# Changes on a strand-paired minibinder against a DUF4274 domain, one variant at a time

The target is a DUF4274 domain-containing protein from Bacillaceae.

Target sequence: MDKQNINVLEQLLYYTDKINILSHLSKMDNPLMLHFFAANYNWNNGFDIPMAILENKTCDFGTGLLMFHYADGFRMLENPNGGTDHSLEHWGYFLNKVYHKLVNKEFKSQKISFDPGLTKVQRYKLQKINPDLPELLISQSPGVVVDIPAI

Starting binder, 92 residues: GIVKVNLRVIVEYPDGGIRIFTKVVELPEDEDLTDDDIEEALDELGFEVIEAPEEYDDGSIRARARDKDAPDDEADVRIIVIPPVKFRQRRR

Predicted starting complex, target first:
């Protein structure tokens, strides 16, 4: 990882206001930078920024999968009857959007591998509760495995 | 040297409300992540640990904590460490 790119991500994550973050993300054309930003994002800061990452044309399938799990999409999969009840909440709206894009493969690339990291027991229990679960949501995504930096 | 570790902290309140944080912890290069590191991180996020952090079979670290801004709200905390590092629970 280029040290200059890490410094850019650090500035965006911790020293830049929301409007300027959104502006920078809308223009970003580096899928790996988007992936690393998403991986280090503090989700207590809301869903406008993750939505902007998701809507960026270069957002990779692996980044979508990362955001689904980092926003606690596992909880959505554990409660399939409650998923639609989130349509009025920012959390539920974001999760439904990323779920839809992942299931319908609405990303232009699958070049960055992300592993949700579920154990065999977690996968088994989840599949028992939710037998219609799309397998791609709990499997390692295609692409190159990358080391995600802690920023 | 110092290494940086991201904690993905998921806080579930009794009413089903959820808050999700990312918190960076700096560790000396040769040291494990400890329950004291977790308690300090949660304290900085505004949570007082009620039950000592424990590592579960899925690799997550779990604790019970009180929200300092809402002290009647005891919450379940699940922490995912990125990248994975060894967790060493100190004896109390």
């Amino acid at each position: 990882m280029d040290k200059q790119n890490i410094n850019v991500l650090e500035q965006l994550l911790y020293y830049t206001d929301k409007i300027n973050i959104l502006s920078h993300l809308s223009k970003m054309d580096n899928p790996l930078m988007l992936h690393f930003f998403a991986a280090n994002y503090n989700w207590n800061n809301g869903f406008d920024i993750p939505m902007a990452i998701l809507e960026n044309k270069t957002c990779d399938f692996g980044t979508g999968l990362l955001m689904f799990h980092y926003a606690d999409g596992f909880r959505m999969l554990e409660n399939p009857n409650g998923g639609t009840d989130h349509s009025l909440e920012h959390w539920g709206y974001f999760l439904n959007k990323v779920y839809h894009k992942l299931v319908n493969k609405e990303f232009k690339s699958q070049k960055i591998s992300f592993d949700p990291g579920l154990t065999k027991v977690q996968r088994y229990k989840l599949q028992k509760i939710n037998p219609d679960l799309p397998e791609l949501l709990i499997s390692q995504s295609p692409g190159v495995v990358v080391d995600i930096p802690a920023i | 040297g110092i290494v940086k570790v991201n904690l993905r902290v998921i806080v579930e309140y009794p009413d089903g409300g959820i808050r999700i944080f990312t918190k960076v912890v700096e560790l000396p290069e040769d040291e494990d992540l400890t329950d004291d590191d977790i308690e300090e991180a949660l304290d900085e996020l505004g949570f007082e640990v009620i039950e000592a952090p424990e590592e579960y079979d899925d690799g997550s670290i779990r604790a019970r904590a009180r929200d300092k801004d809402a002290p009647d709200d005891e919450a379940d905390v699940r922490i995912i460490v990125i990248p994975p590092v060894k967790f060493r629970q100190r004896r109390r």

Structures and outcomes here are all computed, not measured, so read every statement about binding as a prediction from a model.

## 1. N6L with F21Y

If N6L and F21Y are applied together to the starting binder, predicted binding stays about flat, so the starting design remains the best design so far. Position 6 is on the binder's first strand, where Asn6 hydrogen-bonds to target Asn40 and touches target Ala150. Leu6 still touches both but cannot make the hydrogen bond. On strand 2, Tyr21 stays against target Asn44, as Phe21 did. Binder Arg19 loses its hydrogen bond to Asn44. Perhaps leucine's greasy contact offsets the lost polar ones, but the pair can't be separated here.

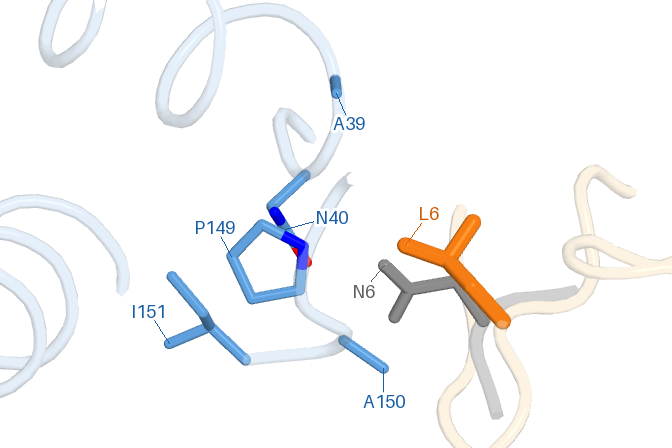
N6L, with the old side chain in gray, the new one in orange, and target residues including Asn40 and Ala150 in blue. These views use one predicted model apiece and draw its polar contacts as dashes; the text goes by what most predictions agree on, which may be fewer bonds.

## 2. K4H

Next to the best design so far, the K4H variant is predicted to bind the target worse, and the change is dropped. Lys4, near the start of strand 1, lies against target Ala150, in the loop at the target's C-terminal end. With His4 the model no longer settles on a reliable arrangement, so there is no new contact to read. A likely reason is reach: histidine is shorter than lysine and lacks its long, flexible chain.

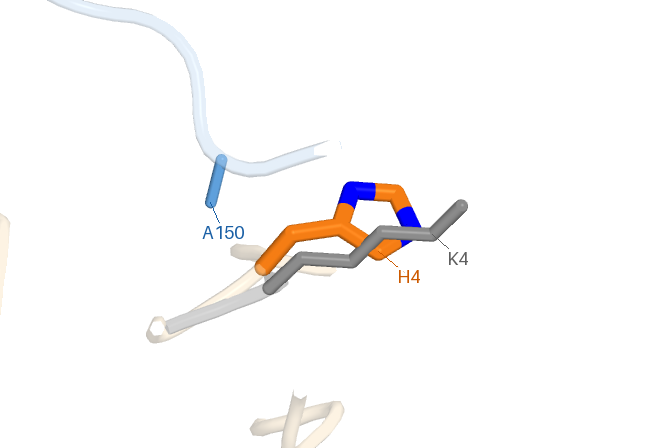
K4H laid onto the earlier design's pose, with target Ala150.

## 3. N6Q

Effect on affinity, N6Q: predicted to be beneficial, by a large margin. The change is carried forward, and the best design so far now has Gln6. Asn6 made a hydrogen bond to target Asn40 and touched Ala150. Gln6 keeps the Asn40 bond, gives up the Ala150 contact, and adds a hydrogen bond to the backbone of target Ala39. Glutamine has the same amide group on a longer chain, which may be what lets it reach the second partner.

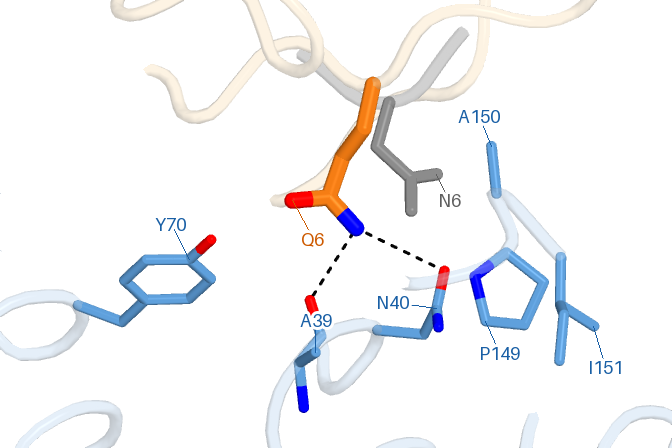
N6Q, with target residues including Ala39, Asn40 and Ala150.

## 4. Q6L with G16A

Taken together, Q6L and G16A appear to disfavor binding strongly in the model, and neither is kept. Gln6 holds the two hydrogen bonds just described, to Asn40 and to the backbone of Ala39. Gly16, at the start of strand 2, uses its own backbone to hydrogen-bond target Arg75. With both changes in, the predicted complex falls apart into uncertainty. Leucine can't replace an amide's hydrogen bonds, which may be part of it, but the variant doesn't say which change does the damage.

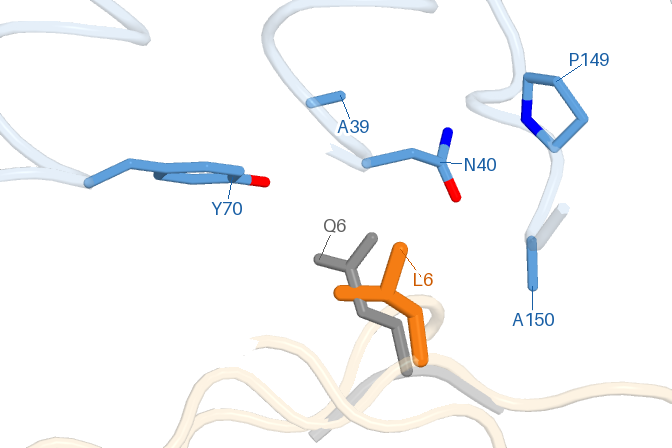
Q6L, with target residues including Ala39, Asn40 and Ala150.

## 5. F21Y

If F21Y is applied alone to the best design so far, predicted binding goes down a long way, so Phe21 stays. Phe21 sits on strand 2 against target Asn44, and Tyr21 makes that same contact. What disappears is nearby: the backbone hydrogen bond from binder Gly16 to Arg75, and Arg19's hydrogen bond to Asn44. The contacts don't really explain so large a drop. The same change cost nothing visible in the first variant, but there it came with N6L and on a different background.

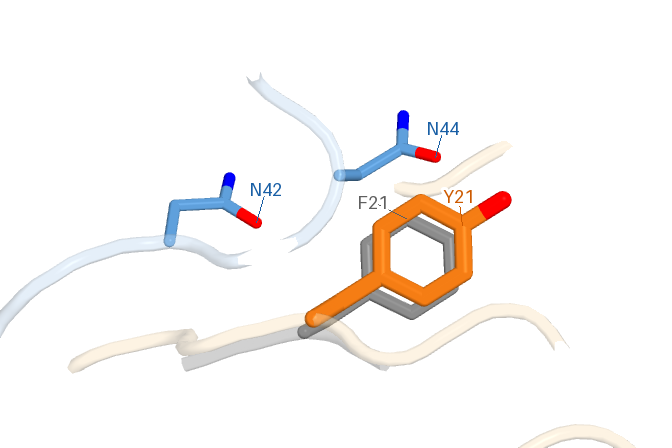
F21Y, with target Asn42 and Asn44.

## 6. I20L with V24A

Next to the best design so far, the variant with I20L and V24A is predicted to bind the target far worse, and both changes are dropped. Ile20, mid-strand 2, lies against target Trp43 and Ala71, while its backbone pairs with the backbone of Asn44. Val24, further along the strand, only grazes target Tyr14 and Ile151. The model finds no dependable pose for the pair. Alanine offers less greasy surface than valine, a possible factor, but the two effects are tangled.

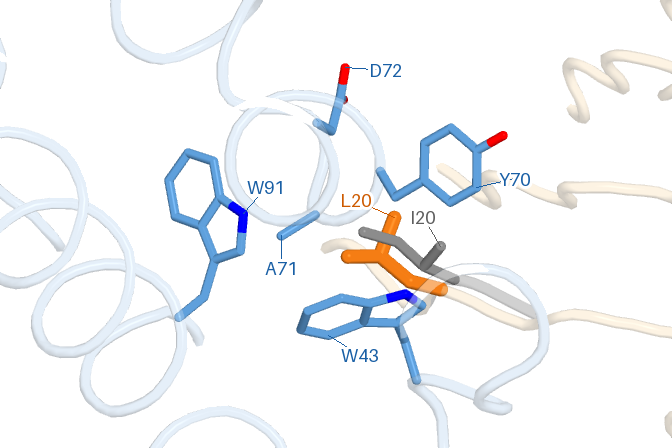
I20L, with target residues including Trp43, Ala71 and Asp72.

## 7. R8H

Effect on affinity, R8H: predicted to be detrimental, and heavily so. Arg8 is kept. It sits on strand 1 and lies along target Tyr70, a helix residue. Once it becomes histidine, the predicted placement of the binder can't be trusted, so there are no replacement contacts to compare. Histidine is shorter and mostly uncharged at neutral pH, and it probably can't cover the tyrosine the way arginine does.

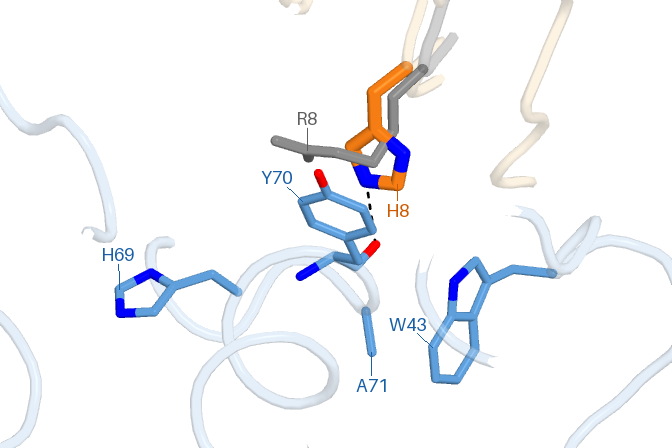
R8H, with target residues including His69 and Tyr70.

## 8. I18F

Taken on its own, I18F appears to favor binding, with a large predicted gain. It is carried forward, and the best design so far now has Gln6 and Phe18. Ile18, on strand 2, touched target Arg75 and Trp91. Phe18 keeps both and adds Leu88, while Val24 picks up Ala150. There are costs: Ile10 leaves Asp72, Gly16 loses its backbone bond to Arg75, and binder Arg78 now sits near the like-charged Arg75. A larger aromatic side chain plausibly fills this greasy patch better.

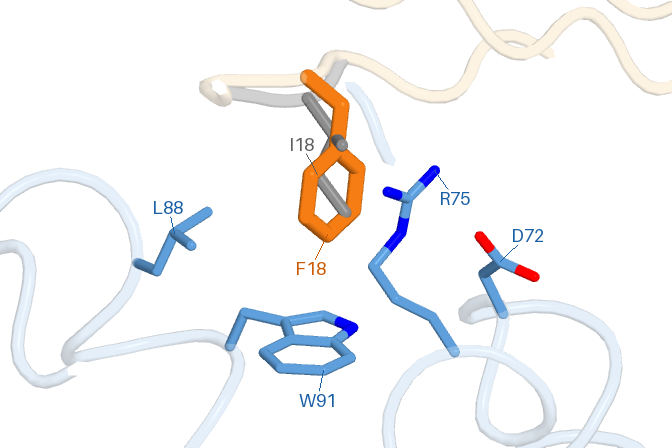
I18F, with target Asp72, Arg75, Leu88 and Trp91.

## 9. D30G

If D30G is applied to the binder, predicted binding stays about flat, and Asp30 remains. This residue is in a loop and has no steady contact with the target, either as aspartate or as glycine. A position that doesn't touch the target has little direct way to affect binding, which fits the result.

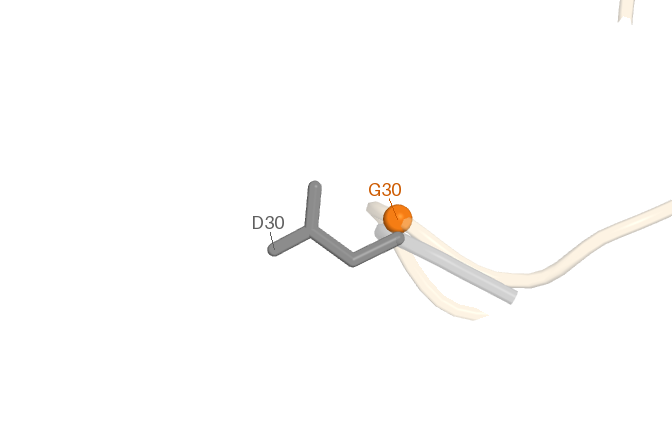
D30G, with no target residue close enough to be drawn.

## 10. Q6N with E12D

Next to the best design so far, the variant with Q6N and E12D is predicted to bind the target better. Both changes are carried forward, giving Asn6, Asp12 and Phe18. Asn6 gives up the bond to the Ala39 backbone, keeps the one to Asn40, and touches Ala150 again. Asp12, on strand 1, keeps Glu12's salt bridge to target Arg75 with a shorter acid. Val24 swaps Ala150 for Ile151, and Thr22 leaves Asn42. Conserved charge may help explain why E12D is tolerated, but the gain can't be assigned to either change.

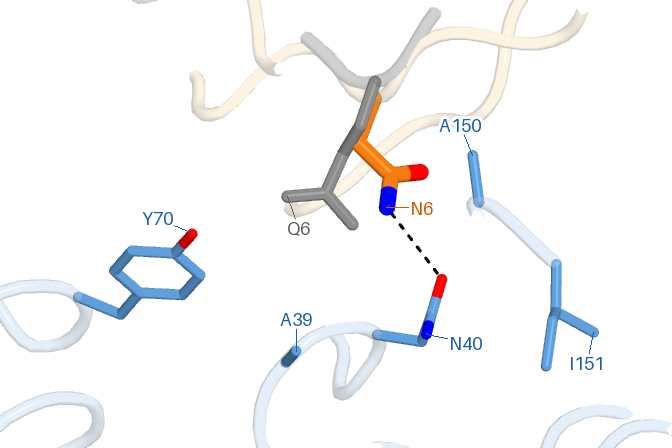
Q6N, with target residues including Ala39, Asn40 and Ala150.

## 11. K4I with F18I

Effect on affinity, K4I plus F18I: predicted to be strongly detrimental, so Lys4 and Phe18 stay. Lys4 rests on target Ala150, and Phe18 covers Arg75, Leu88 and Trp91. With isoleucine at both places, the model offers no reliable complex. Both replacements are shorter than the originals, which may leave each contact weaker, though this variant can't divide the blame.

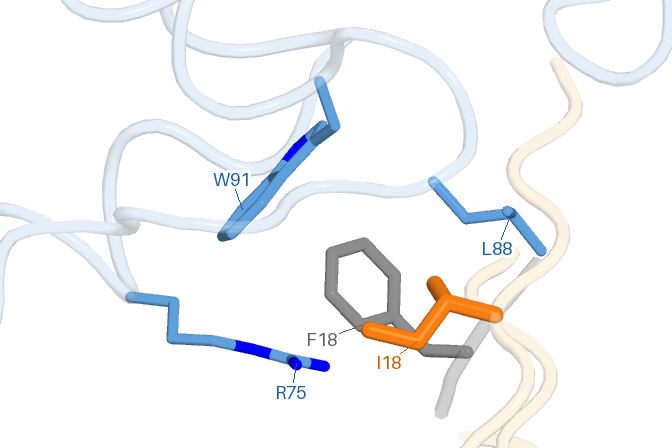
F18I, with target Arg75, Leu88 and Trp91.

## 12. F18I

Taken on its own, F18I appears to disfavor binding, and Phe18 stays. Ile18 still touches target Leu88 and Trp91 but loses Arg75. Ile10 regains Asp72, while Thr22 loses a backbone hydrogen bond to Asn42. This is the reverse of the change in variant 8, and it points the same way: the smaller, non-aromatic side chain probably covers less of this patch. The predicted drop is milder than when K4I came along too.

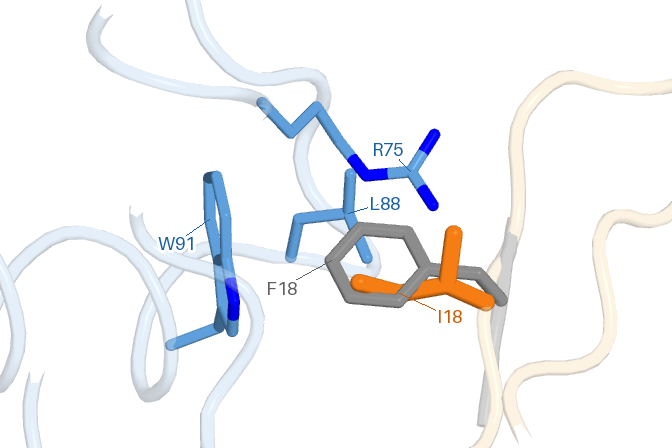
F18I alone, with target Arg75, Leu88 and Trp91.

## 13. I20L

If I20L is applied to the binder by itself, predicted binding stays about flat, and Ile20 is retained. Leu20 holds on to target Trp43 and Ala71, adds Asp72, and keeps the backbone pairing with Asn44. Leucine and isoleucine are the same size and equally greasy, so an even trade is reasonable. That makes V24A, or the earlier background, a suspect for the collapse in variant 6, without proving it.

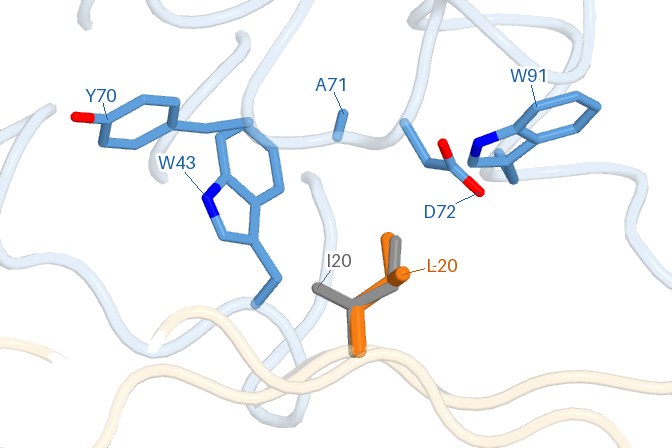
I20L alone, with target residues including Trp43, Ala71 and Asp72.

## 14. F18I with I20G

Next to the best design so far, the variant with F18I and I20G is predicted to bind the target far worse, and neither change is kept. Phe18 and Ile20 between them cover Arg75, Leu88, Trp91, Trp43 and Ala71. With both altered, no trustworthy pose comes out. Glycine has no side chain to offer Trp43 and Ala71, a likely contributor, since F18I alone is predicted to do less harm.

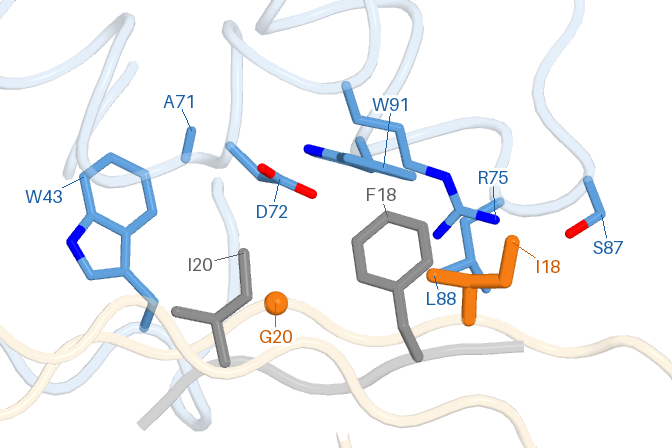
F18I and I20G, with target residues including Trp43, Ala71, Arg75 and Trp91.

## 15. T22Q

Effect on affinity, T22Q: none expected, or close to it, and Thr22 stays. Thr22, on strand 2, touches target Asn40, and its side chain hydrogen-bonds to the backbone of Tyr41. Gln22 keeps the Asn40 contact but bonds to the backbone of Ala39 instead. The residue's own backbone bond to Asn42 survives. One polar side chain replaces another, and one hydrogen bond is traded for another.

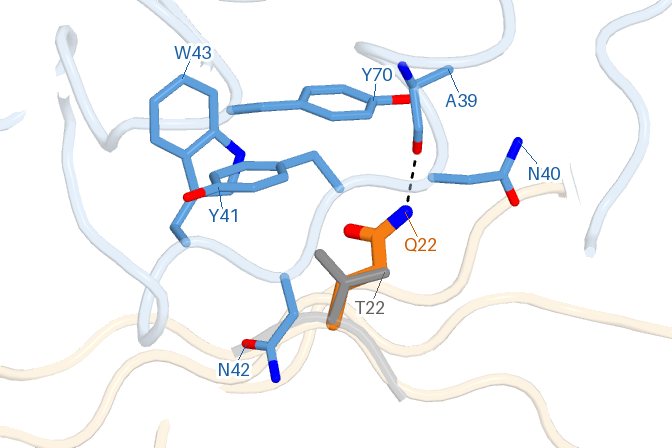
T22Q, with target residues including Ala39, Asn40, Tyr41 and Asn42.

## 16. F21S

Taken on its own, F21S appears to disfavor binding strongly, and Phe21 stays. Ser21 makes only a marginal approach to target Asn42 and Asn44, where Phe21 lay firmly against Asn44. Arg8 gains a hydrogen bond to the Tyr70 backbone and Arg19 touches Asn44, but Asn6 loses Ala150 and Thr22 loses both Asn40 and the Tyr41 backbone. Serine is small and polar, so the loss of aromatic bulk is the probable cause.

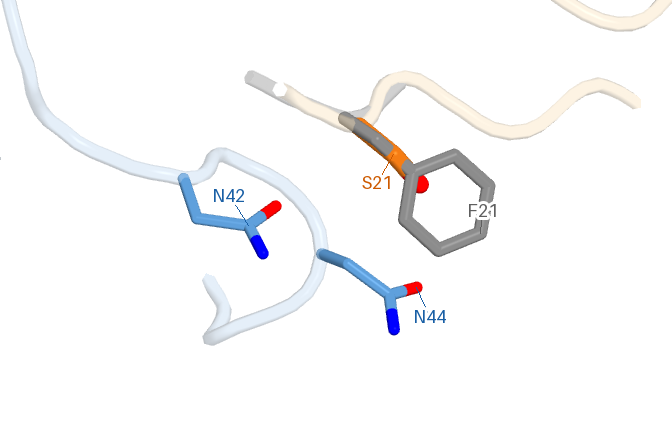
F21S, with target Asn42 and Asn44.

## 17. K4N with R8T

If K4N and R8T are applied together, predicted binding goes down a long way, and Lys4 and Arg8 stay. Asn4 trades Ala150 for a hydrogen bond to the backbone of target Ile148. Thr8 still touches Tyr70 but loses Arg8's hydrogen bond to the His69 backbone. The whole binder shifts, and Asn6 moves from Asn40 and Ala150 to Tyr70. Two long, charged side chains become short, neutral ones, which may be why the original placement is lost. Their shares can't be separated.

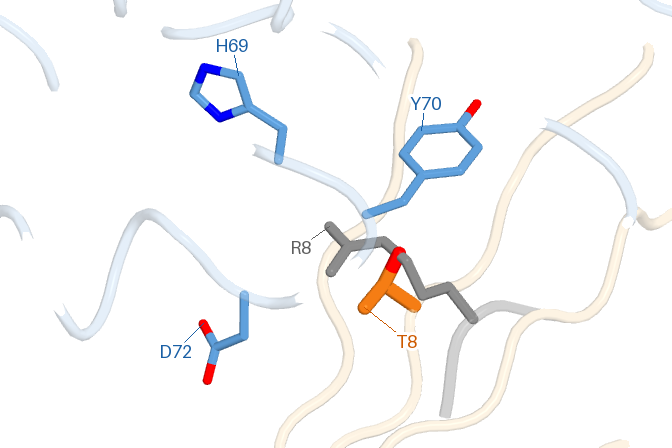
R8T, with target His69, Tyr70 and Asp72.

## 18. D12Y

Next to the best design so far, the D12Y variant is predicted to bind the target far worse, so Asp12 stays. Asp12 forms a salt bridge with target Arg75. Tyr12 still lies against Arg75 and gains a hydrogen bond to Asp72, and Gly16 recovers its backbone bond to Arg75. Thr22, however, loses its backbone bond to Asn42. Tyrosine carries no negative charge to pair with the arginine, and that is the likeliest reason the new contacts don't compensate.

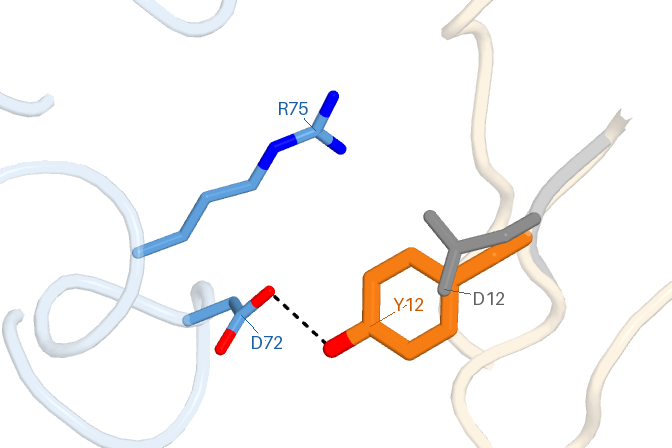
D12Y, with target Asp72 and Arg75.

## The final design and what this target wants

The best design overall is the one from variant 10. It differs from the start by E12D and I18F, since position 6 went to glutamine and came back to asparagine. It is predicted to bind far better than the starting design.

Final binder: GIVKVNLRVIVDYPDGGFRIFTKVVELPEDEDLTDDDIEEALDELGFEVIEAPEEYDDGSIRARARDKDAPDDEADVRIIVIPPVKFRQRRR

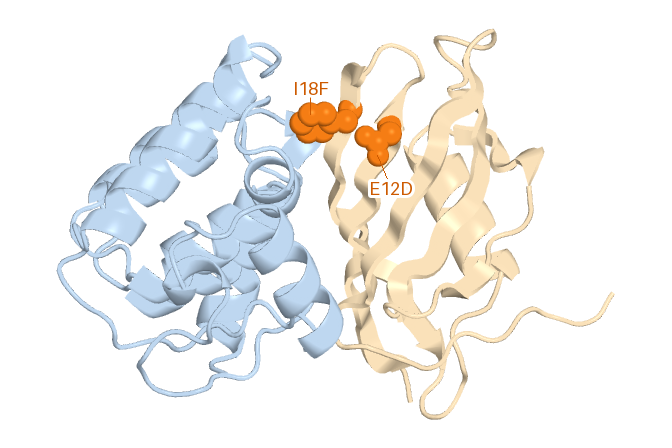
The whole final complex, target in pale blue and binder in pale orange, with the side chains that differ from the start as orange spheres.

The predictions favor a binder that lays its first two strands across this target. Position 18 has the clearest lesson: a large aromatic against Arg75, Leu88 and Trp91 is favored over isoleucine, in both directions of the swap. Position 21 also favors phenylalanine. Serine is predicted to be costly, and so is tyrosine when tested alone. Position 20 wants a greasy side chain against Trp43 and Ala71, and isoleucine or leucine will do.

Position 12 favors an acid facing Arg75. Position 8 favors arginine beside His69 and Tyr70, and position 4 favors lysine against Ala150, although some of that evidence comes from paired changes. Position 6 seems to suit an amide near Asn40. Glutamine beat asparagine early on, yet asparagine returned in a winning pair, so the choice between them is open. Position 22 accepts threonine or glutamine, and loop position 30 hardly matters.

What the predictions advise against is shortening the long side chains at 4 and 8, removing the charge at 12, or trimming the aromatics at 18 and 21.